Biochemist: The target is a DUF3887 domain-containing protein from Peptoniphilus: MKKFKILTLTALVLLLVACGSKTKKMSDEDFNKYQKEAQAAISLVNERKTDEFIDLTEKSLGFKKEILEEGYKNLEKNGKFVEFGDAKGIYEEDKNSGTSYSTILQKVKYEKKDVLFRVSFNKDDKIVGIFFK

The starting binder is this nanobody: EVQLVESGGGVVQPGGSLRLSCAASGFTFSYYPMSWVRQAPGKGPEWVSRINPDGDSTYYADSVKGRFTISRDNSKNTLYLQMNSLRPEDTALYYCARWDYSPRGTDSSSQGTLVTVSS

In silico complex, binder last:
């Protein structure tokens, strides 16, 4: 049986509600910039260009390729990329560190299913997070 | 489910030392950066230190540089914080956190371990 996808989505929703992190609507200028960057990063994921994606990440995190490779298995089930859908931009503050991030929530349409990507950037425009389900 | 369990806290005099441990389970520990965070009474959380997945790069808040050392043992799924030259202002609840590659935080919960530095 496919592991807990509904439970995983529920857990992600609970994290969003329970985290208490500060969020703000992103400015239009930052949204235009970061949406383009998020879409470029997602395209690297769709093309399985893992090393190029890692080059966009914050080096101090030591981002492991295996995180993407597990994601590829889940994305493969959705068929080929069709188009980018609607997106939102938010500013987030991590309660544990107080660090601020710019996050794009990008819907991506595949042949069989739409997937919501979250791509987060630090102040130096390096990727500090990617999540998709 | 991600679980993080802290231990090693206690009461110590100024200038003393403590070593905190964080036992991790429910995920592939070696894939994730790990952090120590502390919260003093009546204050918000303060990031203390971070270590990358392989353990070869470490980062510290200015307030603890030179006194605290973060480390990890990936074979034991355990994160450590060696705290030396402790000061009263280091008094706090200490907890570990996984960098979730989603800066919103994690669905893990932890109780933390209390460190009290007092005469």
């Amino acid at each position: 049986m496919k592991k807990f996808k509904i439970l995983t989505l529920t857990a992600l929703v609970l994290l969003l509600v329970a985290c208490g992190s500060k969020t703000k609507k992103m400015s239009d200028e930052d949204f235009n910039k970061y949406q383009k960057e998020a879409q470029a990063a997602i395209s690297l994921v769709n093309e399985r260009k893992t090393d190029e994606f890692i080059d966009l990440t914050e080096k101090s995190l030591g981002f492991k390729k295996e995180i993407l490779e597990e994601g590829y298995k889940n994305l493969e089930k959705n068929g080929k990329f069709v188009e980018f859908g609607d997106a939102k931009g938010i500013y987030e503050e991590d309660k544990n560190s107080g660090t601020s991030y710019s996050t794009i929530l990008q819907k991506v349409k595949y042949e069989k299913k739409d997937v919501l990507f979250r791509v987060s950037f630090n102040k130096d425009d390096k990727i500090v997070g990617i999540f998709f389900k | 489910e991600v679980q993080l369990v802290e231990s090693g806290g206690g009461v110590v005099q100024p200038g003393g030392s403590l070593r905190l441990s964080c036992a991790a389970s429910g995920f592939t520990f070696s894939y994730y950066p790990m952090s120590w965070v502390r919260q003093a009474p009546g204050k918000g959380p303060e990031w203390v230190s971070r270590i990358n997945p392989d353990g070869d790069s470490t980062y510290y808040a200015d307030s603890v540089k030179g006194r605290f050392t973060i480390s990890r043992d990936n074979s034991k799924n355990t994160l450590y914080l060696q705290m030396n030259s402790l000061r009263p202002e280091d008094t706090a609840l200490y907890y570990c956190a996984r960098w979730d590659y989603s800066p919103r935080g994690t669905d893990s919960s932890s109780q933390g371990t209390l460190v009290t530095v007092s005469s």

How does it sit?

Structural biologist: All structures and binding changes here are computational predictions, not measurements. With each chain numbered sequentially, binder Pro33, Trp99 and Tyr101 cover a nonpolar patch of target Leu61, Phe63, Ile67 and Val128. Binder Asp54 and Arg104 form salt bridges with target Lys64 and Glu92, respectively.

Biochemist: What does p.Tyr101Ile do in the binder?

Structural biologist: Binder Tyr101 rests against target Phe63 and Ile67 and shares a backbone hydrogen bond with Ile130. The change is expected to hurt, so the start remains our reference, the best design so far. The mutant has no reliable pose, though a short, branched side chain may fit the ring's space poorly.

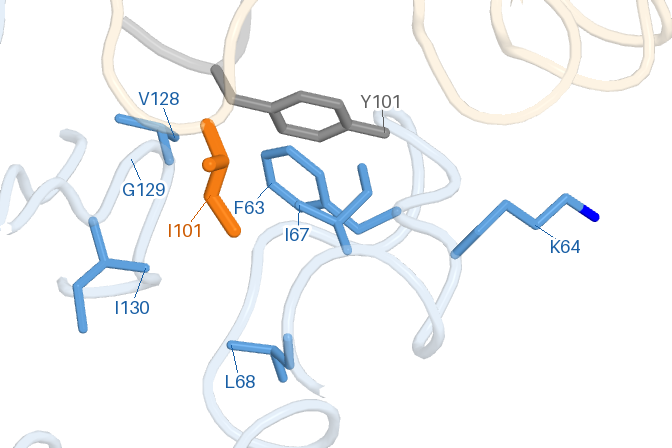
The p.Tyr101Ile change, old side chain gray and new orange, with target residues including Phe63, Ile67 and Ile130 in blue. The close-ups each come from a single predicted structure, whose polar contacts are dashed; the text follows the consensus of the predictions, so the two can differ.

Biochemist: And p.Trp99Tyr?

Structural biologist: The tryptophan touches target Leu61, Tyr101 and Val128 and hydrogen bonds to the Val128 backbone. Tyrosine is expected to help, and this mutant becomes the reference. The pose shifts, keeping those contacts except the one with target Tyr101. A smaller ring that still donates a hydrogen bond may let the binder settle better.

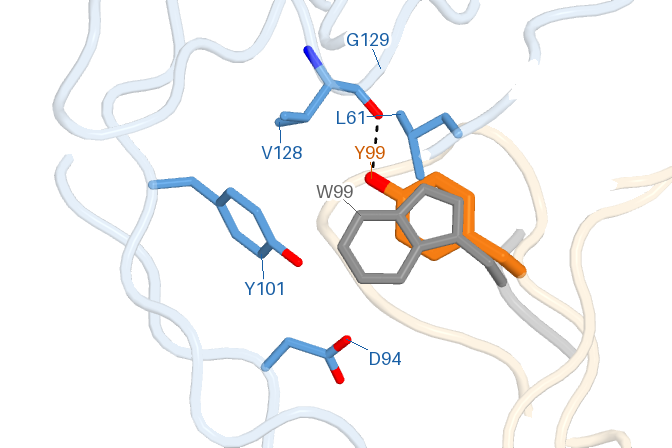
The p.Trp99Tyr change beside target Leu61, Tyr101 and Val128.

Biochemist: What about p.Asn52His?

Structural biologist: The asparagine only grazes target Ser60, Leu61 and Gly62. Histidine is expected to hurt badly. No dependable pose emerges, but the ring may be too bulky so near the target's backbone.

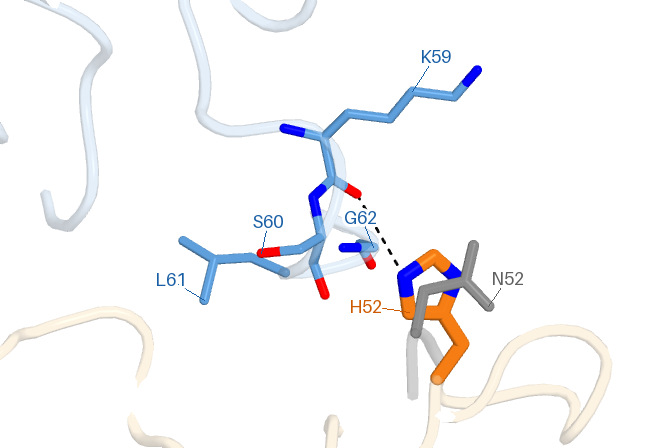
The p.Asn52His change near target Ser60, Leu61 and Gly62.

Biochemist: How does p.Pro103Arg fare?

Structural biologist: The proline lies against target Tyr101 and Ser120. This change is expected to help greatly, and it joins Tyr99 in the reference. Arginine keeps both contacts, reaches target Val128 and Gly129, and forms a salt bridge with Asp94. Binder Trp47 and Ser102 also gain backbone hydrogen bonds with target Asn96 and Arg118, respectively. Reach and complementary charge probably both contribute.

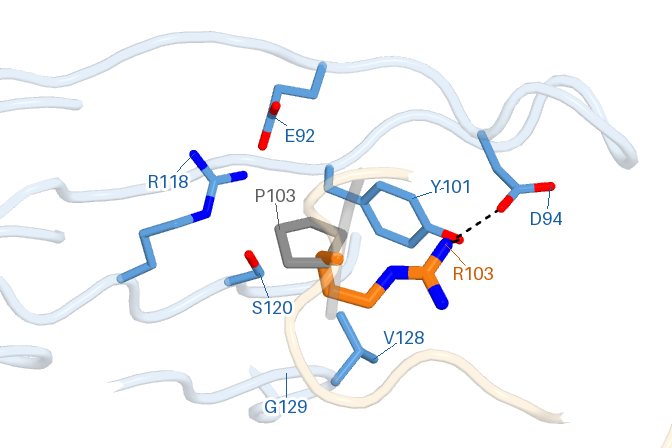
The p.Pro103Arg change among target Asp94, Tyr101, Ser120 and Val128.

Biochemist: What happens with p.Tyr101Leu?

Structural biologist: The binder's tyrosine still meets target Phe63, Ile67 and the Ile130 backbone. Leucine is expected to hurt severely. It keeps Phe63 and the backbone bond but loses Ile67, suggesting it cannot span the patch. Elsewhere, the binder loses contacts with target Asn96 and a hydrogen bond to Arg118.

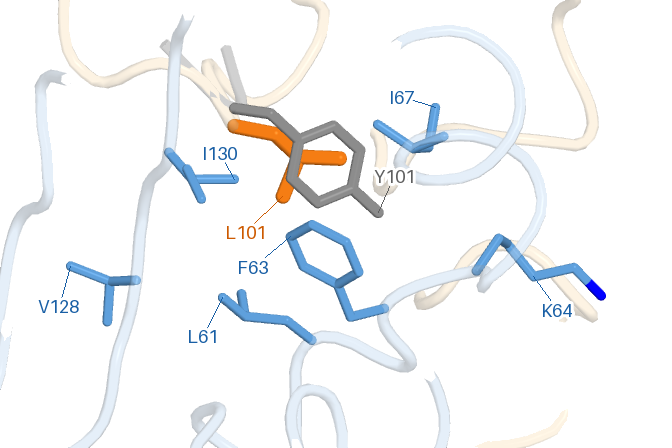
The p.Tyr101Leu change with target Phe63, Ile67 and Ile130.

Biochemist: And p.Tyr32Phe?

Structural biologist: Binder Tyr32 leans on target Ile67. Removing its hydroxyl is expected to hurt. Phenylalanine makes no lasting target contact, so the hydroxyl may supply reach or help position the ring.

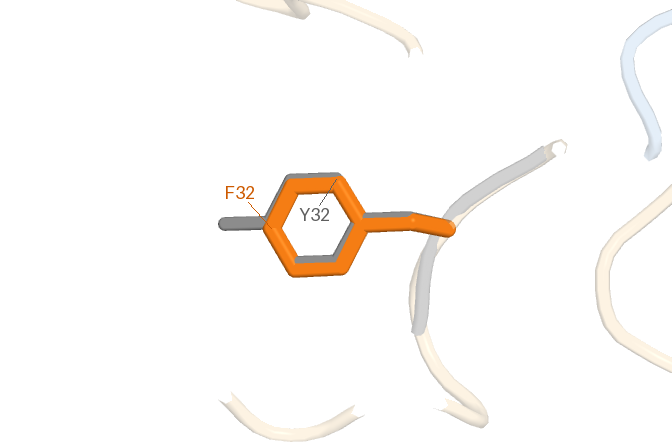
The p.Tyr32Phe change, with the old binder overlaid on the new pose and no target residue near enough to draw.

Biochemist: What does p.Pro53Trp do?

Structural biologist: The proline nestles against Gly62 and Lys64 in a target loop. Tryptophan is expected to hurt a great deal. The mutant cannot be placed with confidence; plausibly the large ring has no room against that loop.

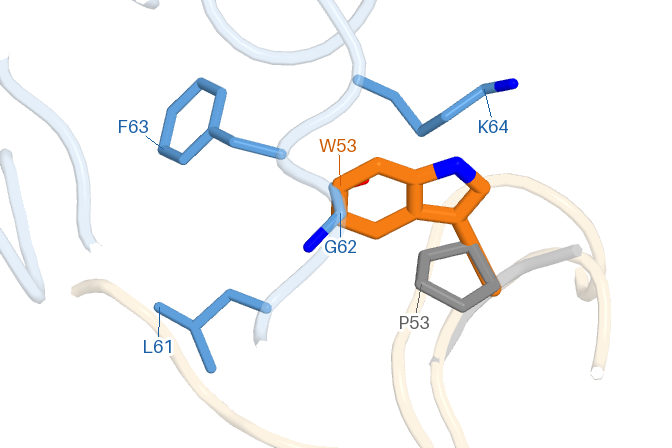
The p.Pro53Trp mutant overlaid on the earlier pose, near target Gly62 and Lys64.

Biochemist: How about p.Tyr101Phe?

Structural biologist: The reference tyrosine spans target Phe63 and Ile67, with its backbone bonded to Ile130. This change is expected to hurt badly. Phenylalanine keeps all of that and adds target Leu61, as does binder Arg50. However, binder Val37 loses target Asn96, and binder Arg103 loses target Ser120 and Gly129. The hydroxyl may influence how the whole binder sits, but the local contacts don't explain the loss.

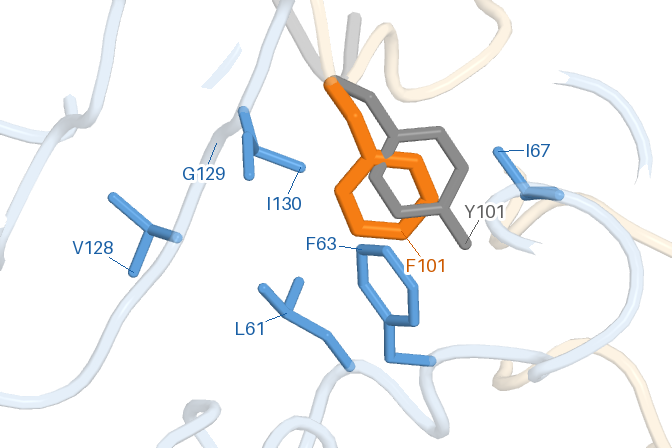
The p.Tyr101Phe change near target Leu61, Phe63 and Ile67, with the old binder overlaid on the new pose.

Biochemist: And p.Pro53Ala?

Structural biologist: Proline again starts against target Gly62 and Lys64. Alanine is expected to hurt substantially. It retains only Lys64, although binder Tyr101 gains a hydrogen bond to that lysine's backbone. Since larger and smaller replacements both suffer, proline's compact, rigid ring probably matters.

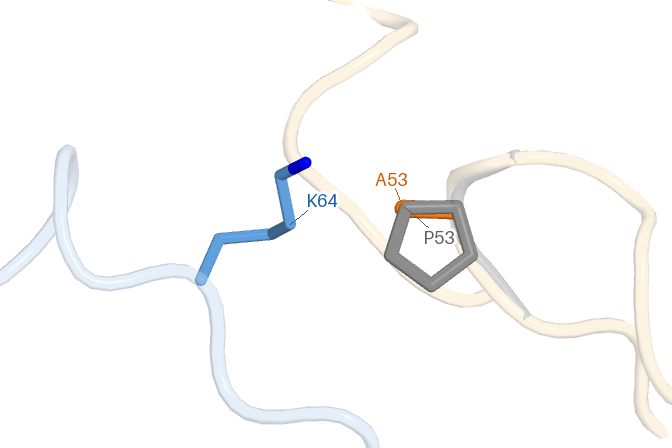
The p.Pro53Ala change beside target Lys64, with the old binder overlaid on the new pose.

Biochemist: What comes of p.Asn52Gln?

Structural biologist: The asparagine has just its faint contact with target Ser60 through Gly62. Lengthening it is expected to hurt greatly. Glutamine touches target Ser60 and Gly62 and hydrogen bonds to the Lys59 backbone, while binder Trp47 loses its bond with target Asn96. As with histidine, extra bulk may disturb the wider fit, even when it adds local contacts.

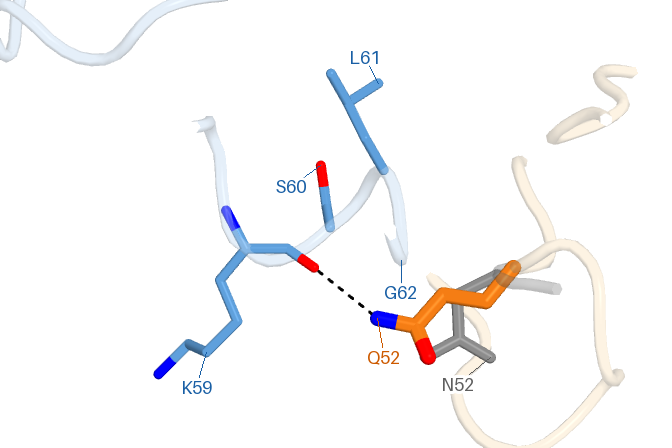
The p.Asn52Gln change near target Lys59, Ser60 and Gly62.

Biochemist: What about p.Tyr99His?

Structural biologist: Binder Tyr99 sits on target Leu61 and hydrogen bonds to the Val128 backbone. Histidine is expected to hurt severely. There is no trustworthy pose, but its shorter side chain may be unable to serve both partners.

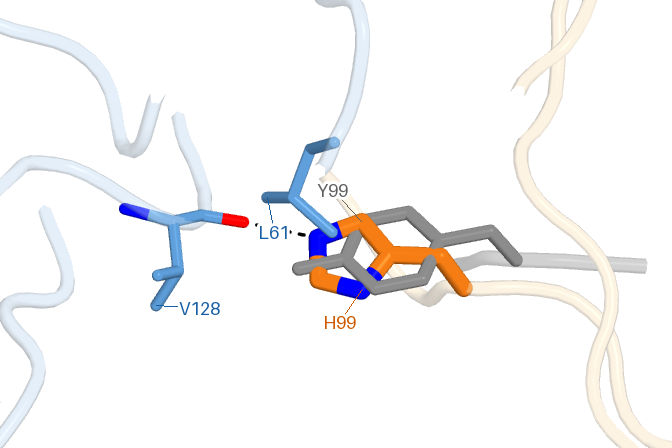
The p.Tyr99His change with target Leu61 and Val128.

Biochemist: How does p.Arg103Gly compare?

Structural biologist: The arginine pairs with target Asp94 and lies along target Tyr101, Ser120, Val128 and Gly129. Glycine is expected to hurt. The salt bridge disappears, only glancing contacts remain at this position, and binder Trp47 loses its bond with target Asn96. That suggests arginine's side chain contributes something beyond the removal of proline.

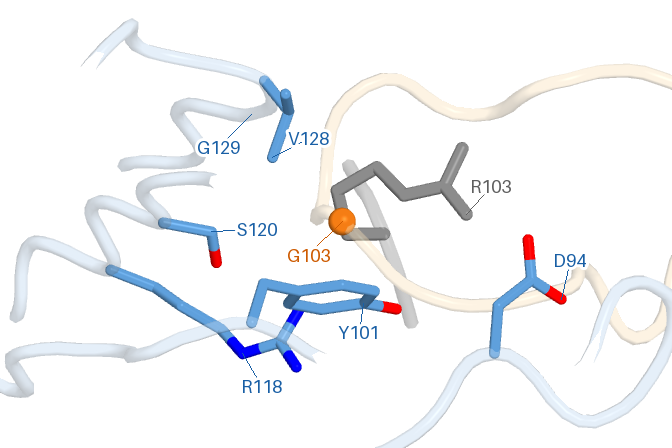
The p.Arg103Gly change among target Asp94, Tyr101, Ser120 and Gly129.

Biochemist: And p.Tyr99Met?

Structural biologist: The tyrosine links target Leu61 with the Val128 backbone. Replacing it is expected to hurt a great deal. The mutant's pose is uncertain, but methionine lacks the aromatic ring and hydrogen bond donor that tyrosine and tryptophan share, a likely handicap.

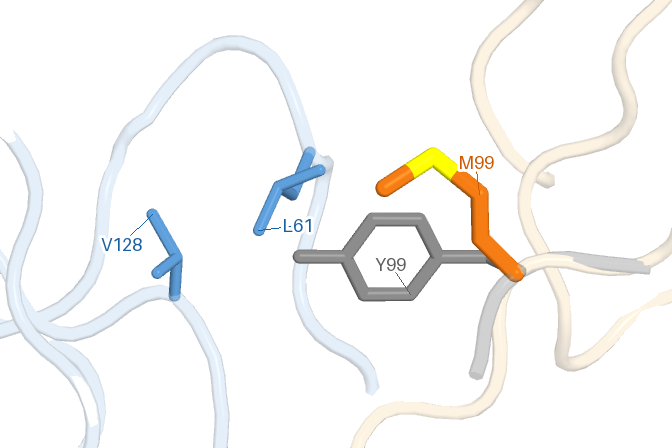
The p.Tyr99Met mutant overlaid on the earlier pose, beside target Leu61 and Val128.

Biochemist: What does p.Arg104Ala do?

Structural biologist: In the reference, this arginine lies against target Arg118 and Phe131, without the starting salt bridge to Glu92. Alanine is expected to help, and it is carried into the reference. It only brushes target Arg118, so the gain may come from removing bulk and positive charge beside that positive residue.

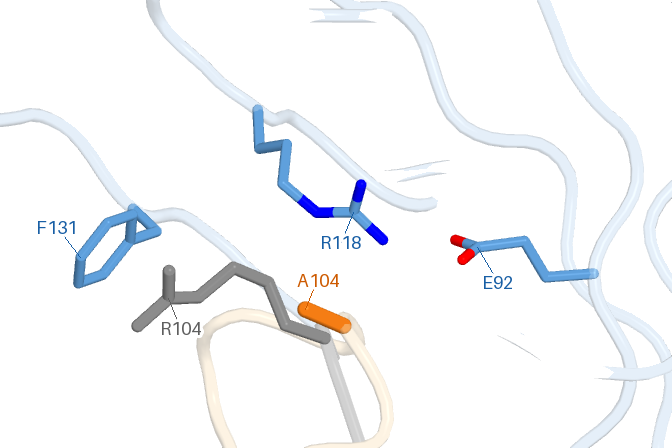
The p.Arg104Ala change near target Glu92, Arg118 and Phe131.

Biochemist: And p.Ala104Thr?

Structural biologist: The alanine makes minimal contact with target Arg118. Threonine is expected to hurt. It sits more fully against Arg118, while binder Tyr31 trades target Glu70 for Ile67. Because threonine is uncharged, size or branching may matter here too.

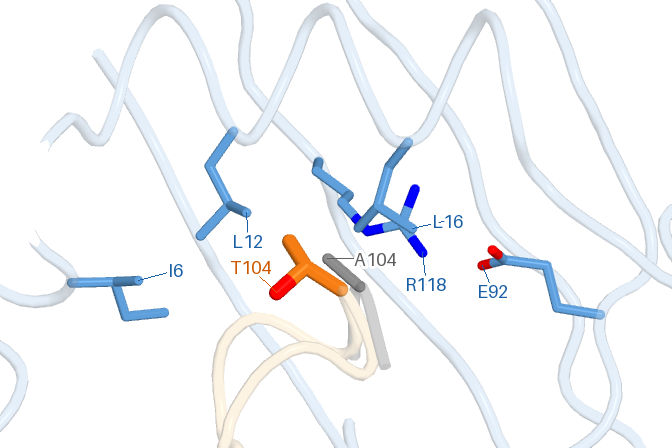
The p.Ala104Thr change with target Glu92 and Arg118.

Biochemist: Which design ranks highest overall?

Structural biologist: The mutant combining p.Trp99Tyr, p.Pro103Arg and p.Arg104Ala. Together they are expected to help greatly relative to the start, and the interface is confidently predicted. Its sequence is: EVQLVESGGGVVQPGGSLRLSCAASGFTFSYYPMSWVRQAPGKGPEWVSRINPDGDSTYYADSVKGRFTISRDNSKNTLYLQMNSLRPEDTALYYCARYDYSRAGTDSSSQGTLVTVSS

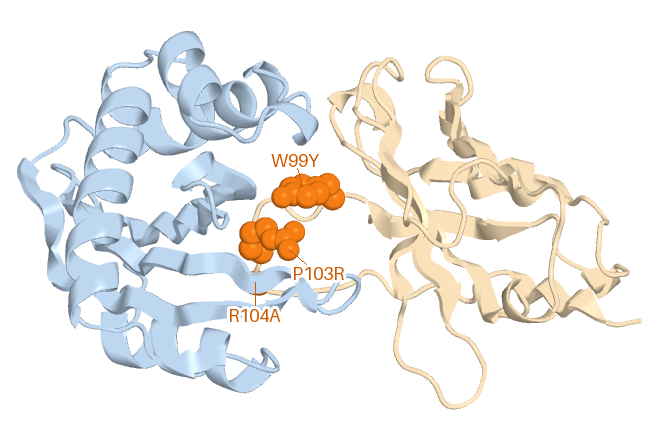
The final complex, target pale blue and binder pale orange, with side chains that differ from the start as orange spheres.

Biochemist: So what does this target want from a binder?

Structural biologist: The predictions favor tyrosines at binder positions 99 and 101. The first covers target Leu61 and bonds to the Val128 backbone, while the second spans target Phe63 and Ile67 and pairs backbones with Ile130. At binder position 103 they favor a long, positive arginine that reaches target Asp94, and at 104 a small alanine beside target Arg118.

Around that core, they favor keeping binder Tyr32 against target Ile67, and compact binder Asn52 and Pro53 near target Gly62. They argue against extra bulk at binder positions 52, 53 and 104, trimming Pro53 or Arg103, histidine or methionine at 99, aliphatic side chains at 101, and removing the hydroxyl at 32 or 101.